Interviewer: What is the starting design, and how does it sit?

Designer: It is a 75-residue helical minibinder whose first and third helices lie against the strands and loops of a DUF2268 domain-containing protein from the Microgenomates group. All structures and binding outcomes here are model predictions, not measurements.

Interviewer: The target sequence is: MNIKLHILNTNGKLTGVEKIIQDSFDQAIPTIIQAIPVDNVDVVCYESIIRAIPHVGFGGYSLTSNIVMITVNSQFEGLSESLQQNLKRTLAHEFYHCLRHYAHDTKQTLLSALINEGLADHFALEITQLPTEKWDMALTPGQSKGLISRASKEFNNHNYNHTAWFFGSKELNIPHWTGYSLGFAMVGEYLKKHPESKPSNLYQIPAENFLLD

The starting binder is: MKEKYLEIMEKVKDRLKKALYDKDKEGLRKVKEKAVGMLKEEAKKSDDPEEKAFFTMDAAKFNDPMNEVIDHMNQ

Computed backbone of the complex, before any changes:
């Protein structure tokens, strides 16, 4: 197994949380790799306020199948506690992306983006048993039904507006976090109809298979 | 499109890994520029507007975070 954490702390901004990051990483990795066959990943952790999620204090990003970034807001109040509570979920989410990138189901369409995010968050919940994230339940049932119908007209669009669908647009009347909520709901419906399935055994399944009647 | 992207990333992944392990800032910069160049070349070669947009966007999505990583090395 070849997974390594690189904490880039030459500016000293992460000194107060470096051990917490390392310890949380060491506790998380065995659980993740036991559930999915992810390997050969470098996790690069550095201070970046702009890439951190405002209410979490850090963020994750799967740059390639082999590189995950963890970006930390060193100024976030409660950063130590957030890292301890949430880093495992973030790593599970990003490592799932690494695995799906390798499995070649990243066609960069609206549908693939919805399903990729929905699967990654369902896997993170499978691993951590934490509550559903705010961005995965940001829509009422009525909003979700209407927005899924609207999204279906763009499922195969390679040039969909990613920022609008995932971060919102007043101009396009798309709420914040719509894409996360829609993808989470679509994968959730699939899991209900296939009770033998779980996110850890769905990483190779093409996004089109998550379209239900 | 995705297959060509994965081929490019396979070609550079060992050099990226070595530069990260060695904390080799200039080595990481050089291999990043090689990967970005290959992605941009795929965009130029393609006659498909969707494929051109894909590789152009992926070049930026790779370049910008890698520049942040590089800037945090060897300060």
């Amino acid at each position: 197994m070849n997974i390594k954490l690189h904490i880039l702390n030459t500016n000293g901004k992460l000194t107060g949380v470096e051990k917490i990051i390392q310890d949380s990483f060491d506790q998380a990795i065995p659980t993740i790799i036991q559930a999915i066959p992810v390997d050969n990943v470098d996790v690069v952790c550095y201070e970046s306020i702009i890439r951190a999620i405002p209410h979490v204090g850090f963020g994750g990003y799967s740059l390639t199948s082999n590189i995950v970034m963890i970006t930390v807001n060193s100024q976030f109040e409660g950063l130590s506690e957030s890292l301890q509570q949430n880093l495992k979920r973030t790593l599970a989410h990003e490592f799932y992306h690494c695995l799906r990138h390798y499995a070649h189901d990243t066609k960069q369409t609206l549908l693939s983006a919805l399903i990729n995010e929905g699967l990654a968050d369902h896997f993170a919940l499978e691993i951590t048993q934490l509550p559903t994230e705010k961005w995965d339940m940001a829509l009422t049932p009525g909003q979700s039904k209407g927005l899924i119908s609207r999204a279906s007209k763009e499922f195969n669009n390679h040039n969909y507006n990613h920022t609008a669908w995932f971060f919102g647009s007043k101009e396009l009347n798309i709420p914040h976090w719509t894409g996360y909520s829609l993808g989470f709901a679509m994968v959730g419906e699939y899991l209900k109809k296939h009770p033998e399935s779980k996110p850890s055994n769905l990483y190779q399944i093409p996004a089109e298979n998550f379209l239900l009647d | 499109m995705k297959e060509k992207y994965l081929e490019i990333m396979e070609k550079v992944k060992d050099r990226l890994k070595k530069a990260l392990y060695d904390k080799d800032k200039e080595g990481l910069r050089k291999v990043k520029e090689k990967a970005v160049g290959m992605l941009k070349e795929e965009a130029k070669k393609s006659d498909d507007p969707e494929e051109k947009a894909f590789f152009t966007m992926d070049a930026a999505k790779f370049n910008d975070p890698m520049n942040e990583v590089i800037d945090h090395m060897n300060q």

The opening round puts arginine in place of the binder's Lys2, glycine in place of Leu6 and phenylalanine in place of Lys61. What happens?

Designer: Predicted affinity is far lower. Arg2 and Phe61 gain hydrogen bonds to the target's Gln108 and Tyr61 respectively. Leu6 has no steady contact to lose, but glycine may destabilize the first helix.

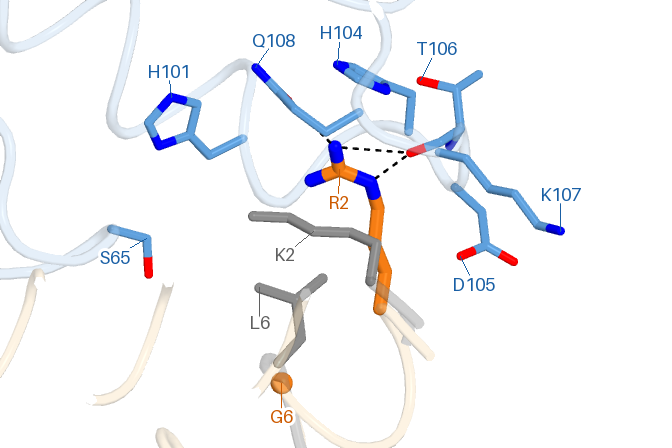
Arginine at 2 and glycine at 6, with target His101, Thr106 and Gln108; old side chains are gray, new ones orange and target residues blue. These views use one predicted model apiece and draw its polar contacts as dashes; a bond that most other predictions lack is treated as absent in the text.

Interviewer: And glutamine in place of Lys13, glutamate in place of Lys23 and aspartate in place of Glu68?

Designer: This ranks better and becomes the parent. The pose shifts, and Gln13 meets the target's Asn66. Loop position 23, previously out of contact, now hydrogen-bonds to the backbone of target Asn9 and Thr10, a plausible source of the gain. Asp68, in the third helix, keeps hydrogen bonds to target Tyr46 and Ser48 but loses the Arg51 salt bridge.

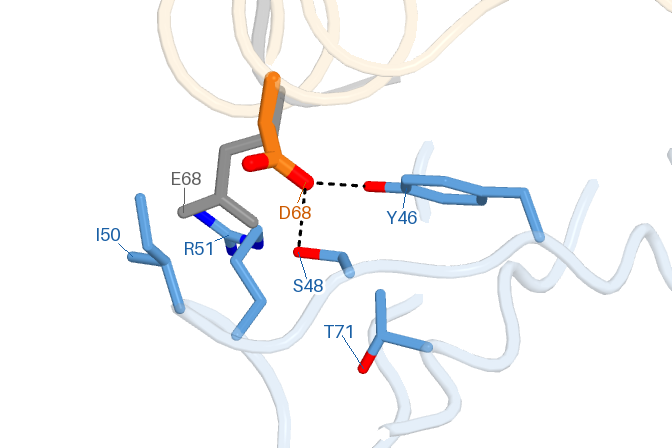
Aspartate at 68 with target Tyr46, Ser48 and Arg51, the old binder overlaid on the new pose.

Interviewer: Arginine in place of Glu23, with phenylalanine in place of His72?

Designer: It is predicted to bind worse. Phe72 still rests against the target's Tyr46 and Glu47, but Arg23 loses the loop hydrogen bonds, probably because it cannot accept them as a carboxylate does.

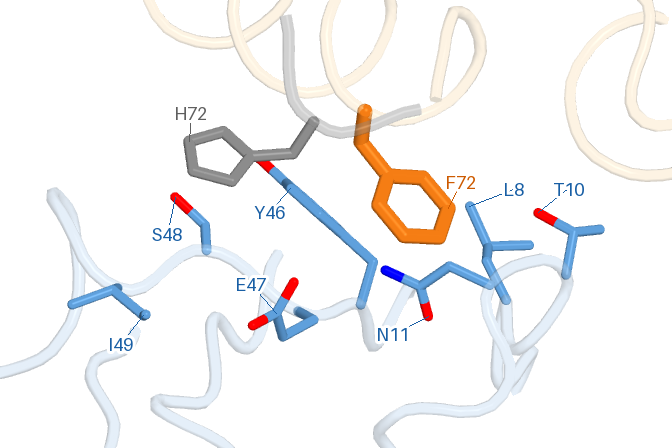
Phenylalanine at 72 with target Leu8, Tyr46 and Glu47.

Interviewer: Methionine in place of Lys2, and tryptophan in place of Asp68?

Designer: That ranks far worse, and the model cannot place it reliably. Lys2 merely leans on target Ala103, so I suspect the bulky tryptophan, which replaces a compact hydrogen-bonding group.

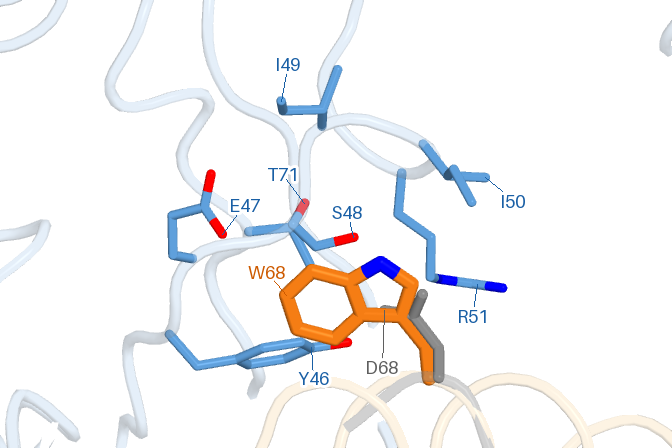
Tryptophan at 68, overlaid on the parent's pose, with target Tyr46, Ser48 and Arg51.

Interviewer: What about tyrosine in place of Asp68 and lysine in place of Gln75?

Designer: The pair is predicted to be strongly deleterious, leaving the pose uncertain. Terminal Gln75 hardly reaches the target, which again points toward the ring at 68.

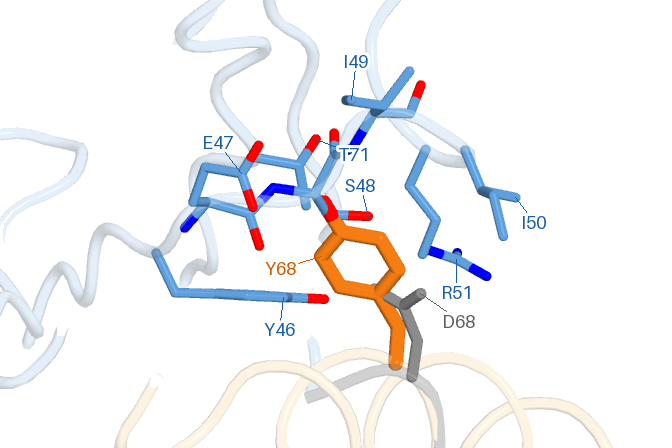
Tyrosine at 68, overlaid on the parent's pose, with target Tyr46, Ser48 and Arg51.

Interviewer: Arginine in place of both Glu23 and Asp68?

Designer: Binding is much less likely, by the model, and no dependable pose emerges. Both hydrogen-bonding acids disappear, and Arg68 may repel the target's Arg51.

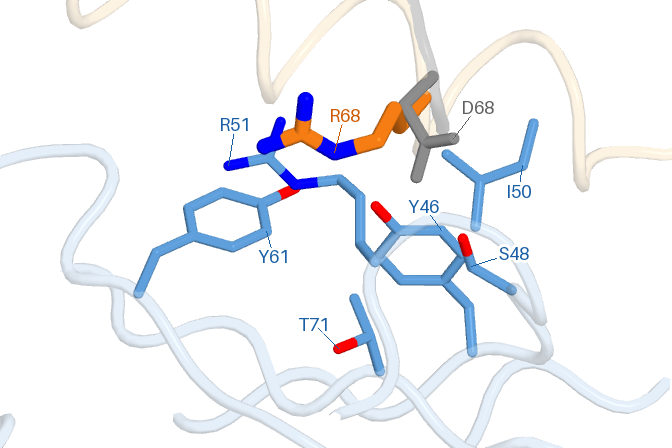
Arginine at 68, overlaid on the parent's pose, with target Ser48 and Arg51.

Interviewer: Serine in place of Tyr21, alanine in place of His72?

Designer: It ranks far worse. Ser21 loses the hydrogen bond to target Asp42 and only grazes His6, while Ala72 keeps Tyr46 but gives up Glu47 and Ser48. The pose shifts, and the small side chains probably cover too little surface.

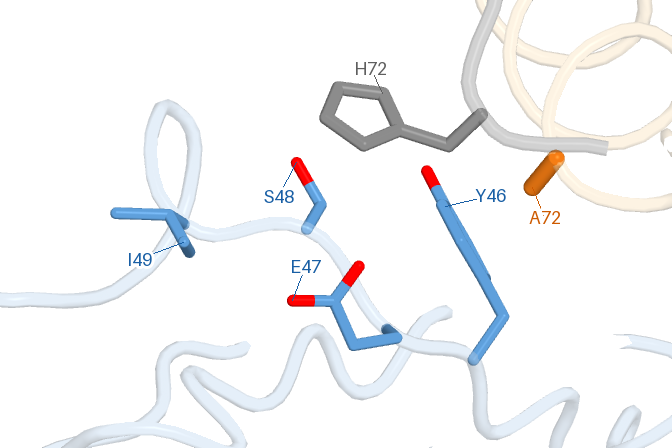
Alanine at 72 with target Tyr46, Glu47 and Ser48.

Interviewer: Arginine in place of Lys17, aspartate in place of Glu23 and glutamate in place of Phe62?

Designer: Predicted affinity falls sharply, with no trustworthy pose. The first two edits preserve charge, though they alter reach. The third puts a charge where a ring lay against the target's Leu63 and Thr64, which looks more disruptive.

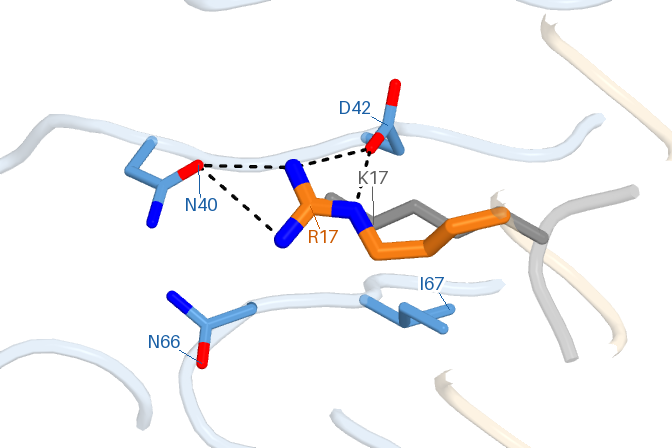
Arginine at 17 with target Asp42 and Ile67.

Interviewer: Arginine in place of Lys2, glutamate in place of Phe62 and phenylalanine in place of Met73?

Designer: This is predicted to bind far worse, again without a settled pose. Lys2 and Met73 make only light contacts, so suspicion returns to Glu62, although it is never tested alone.

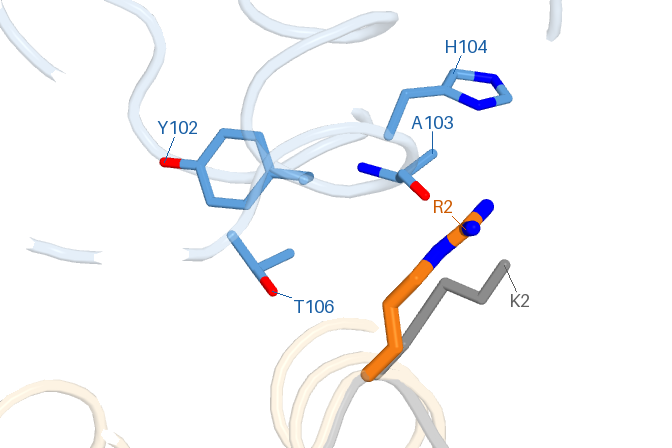
Arginine at 2, overlaid on the parent's pose, with target Ala103 and Thr106.

Interviewer: Isoleucine in place of Tyr21, and tyrosine in place of His72?

Designer: The pair is predicted to be beneficial and gives the new parent. Ile21 stays against target His6 but drops the Asp42 hydrogen bond. Tyr72 keeps target Tyr46 and Glu47 and adds hydrogen bonds to the backbone of Leu8, Asn9 and Thr10. Phenylalanine made none, so the hydroxyl probably matters.

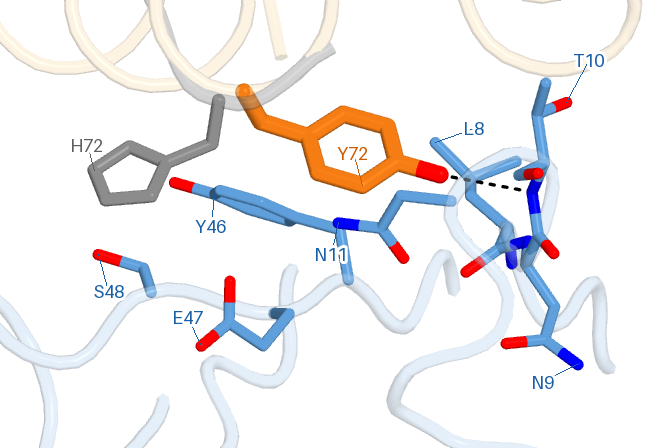
Tyrosine at 72 with target Leu8, Asn9, Thr10 and Tyr46.

Interviewer: Arginine in place of Ala53, tryptophan in place of Phe54?

Designer: They are predicted to be about neutral, so the parent stays. Position 53 trades the target's His158 for Asn159, and 54 keeps Gln108 while losing Thr106. This edge seems tolerant.

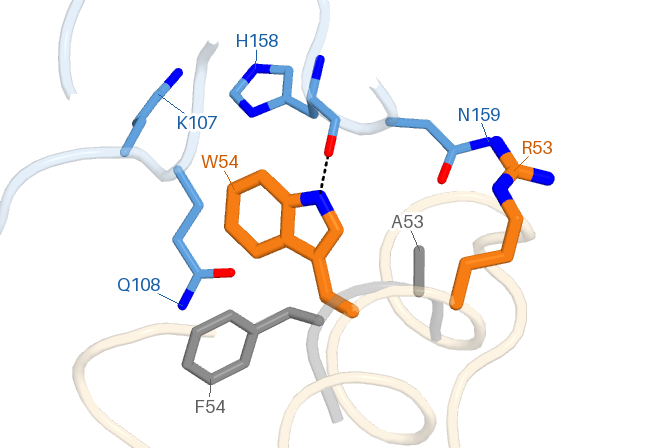
Arginine at 53 and tryptophan at 54 with target Gln108, His158 and Asn159, the old binder overlaid on the new pose.

Interviewer: Isoleucine in place of Pro65, alanine in place of Asp68?

Designer: The variant ranks worse. Ile65 keeps target Tyr61 but loses Arg51, and alanine cannot hydrogen-bond to Tyr46 or Ser48. Either loss could contribute.

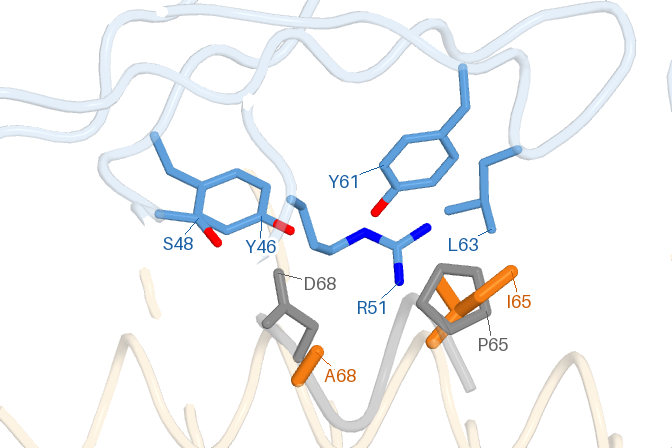
Isoleucine at 65 and alanine at 68 with target Tyr46, Ser48, Arg51 and Tyr61.

Interviewer: Valine in place of both Leu20 and Asp68?

Designer: Predicted affinity is much lower. Val20, in the first helix, touches target Val44 instead of Ile67 and Met69, perhaps too short to cover that hydrophobic patch. Val68 makes no hydrogen bonds, and Glu23 loses its backbone ones.

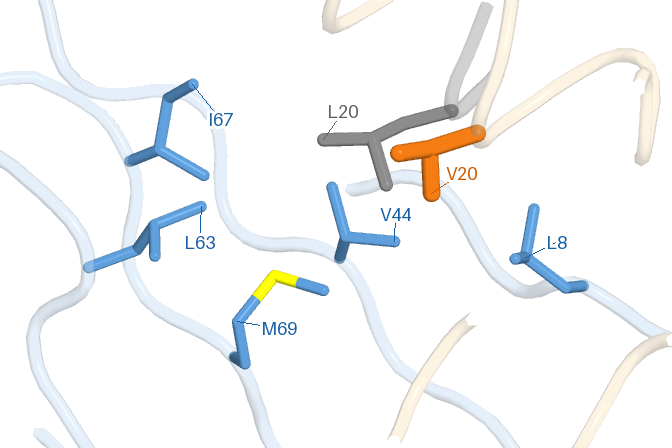
Valine at 20 with target Val44, Ile67 and Met69.

Interviewer: Tyrosine in place of Lys61, tryptophan in place of Val69 and valine in place of Tyr72?

Designer: Together they rank far worse, with no reliable placement. Valine cannot reproduce Tyr72's hydrogen bonds, and tryptophan may crowd the target's Tyr46, where Val69 sat.

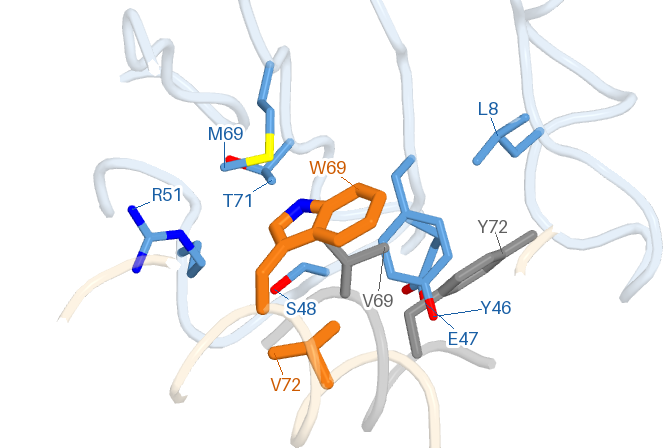
Tryptophan at 69 and valine at 72 with target Leu8, Tyr46 and Met69.

Interviewer: Histidine in place of both Lys17 and Glu50, plus asparagine in place of Asp68?

Designer: By the model, it is less likely to bind. Asn68 retains aspartate's contacts, and His50 gains a hydrogen bond to target His158. But His17 has a hydrogen bond to target Asp42 where lysine had a salt bridge, and Glu23 loses its backbone bonds. Lost charge complementarity may contribute.

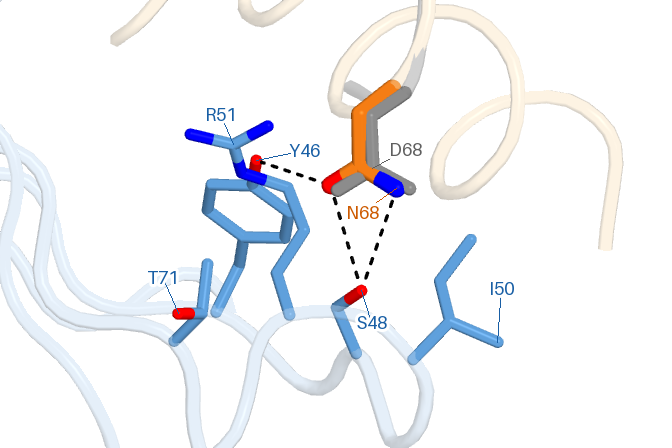
Asparagine at 68 with target Tyr46, Ser48 and Arg51.

Interviewer: Serine in place of Glu23, asparagine in place of Pro49 and tyrosine in place of Phe62?

Designer: It is predicted to bind much worse. Tyr62 preserves the ring's contacts and Pro49 had almost none. Ser23 loses the hydrogen bonds to the target's Asn9 and Thr10, making it the likeliest cause.

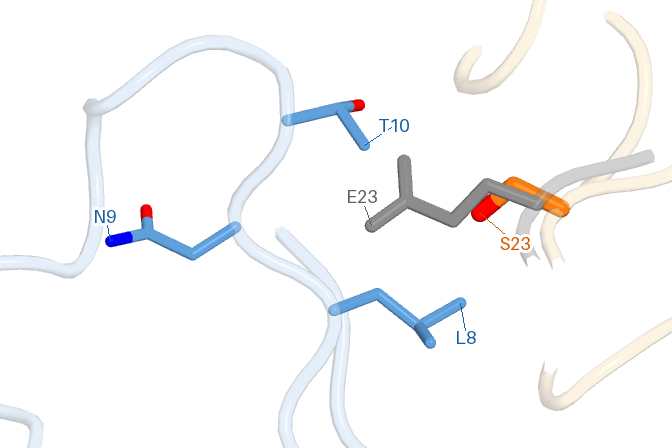
Serine at 23 with target Leu8, Asn9 and Thr10.

Interviewer: Isoleucine in place of Leu16, glycine in place of Leu20?

Designer: This ranks far worse and has no convincing pose. Both leucines cover the target's Ile67; glycine removes part of that cover and may also loosen the helix.

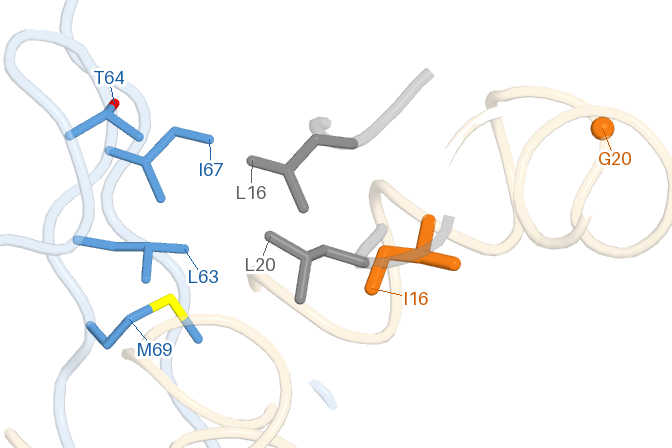
Isoleucine at 16 and glycine at 20, overlaid on the parent's pose, with target Ile67 and Met69.

Interviewer: Which design comes out best?

Designer: The one carrying Gln13, Ile21, Glu23, Asp68 and Tyr72. It ranks far better than the start, with a confidently predicted interface.

Its sequence is: MKEKYLEIMEKVQDRLKKALIDEDKEGLRKVKEKAVGMLKEEAKKSDDPEEKAFFTMDAAKFNDPMNDVIDYMNQ

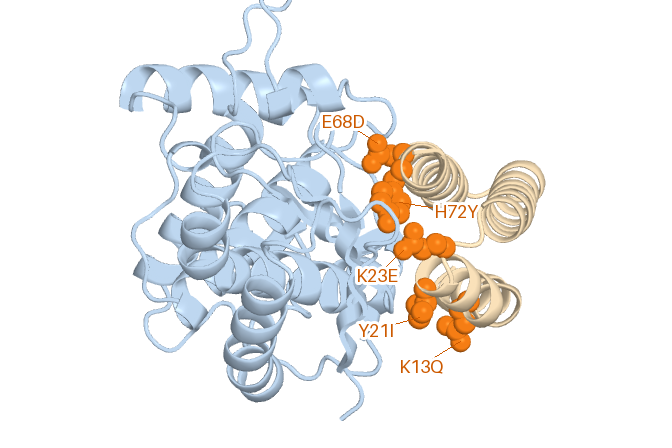
The final complex, target pale blue and binder pale orange, with side chains that differ from the start as orange spheres.

Interviewer: What does this target want from a binder?

Designer: Edits always came in groups, so individual preferences are inferences. The predictions favor a hydrophobic center: binder Leu16 and Leu20 over the target's Ile67 and Met69, and Phe62 against its Leu63 and Thr64. Around that, they favor Glu23 and Tyr72 hydrogen-bonding to the target loop from Leu8 to Thr10, a compact acid at 68 facing target Tyr46, Ser48 and Arg51, and Lys17 paired with target Asp42. They disfavor aromatic, positive or nonpolar side chains at 68, a short or positive one at 23, a negative charge at 62, and small residues at 20 or 72.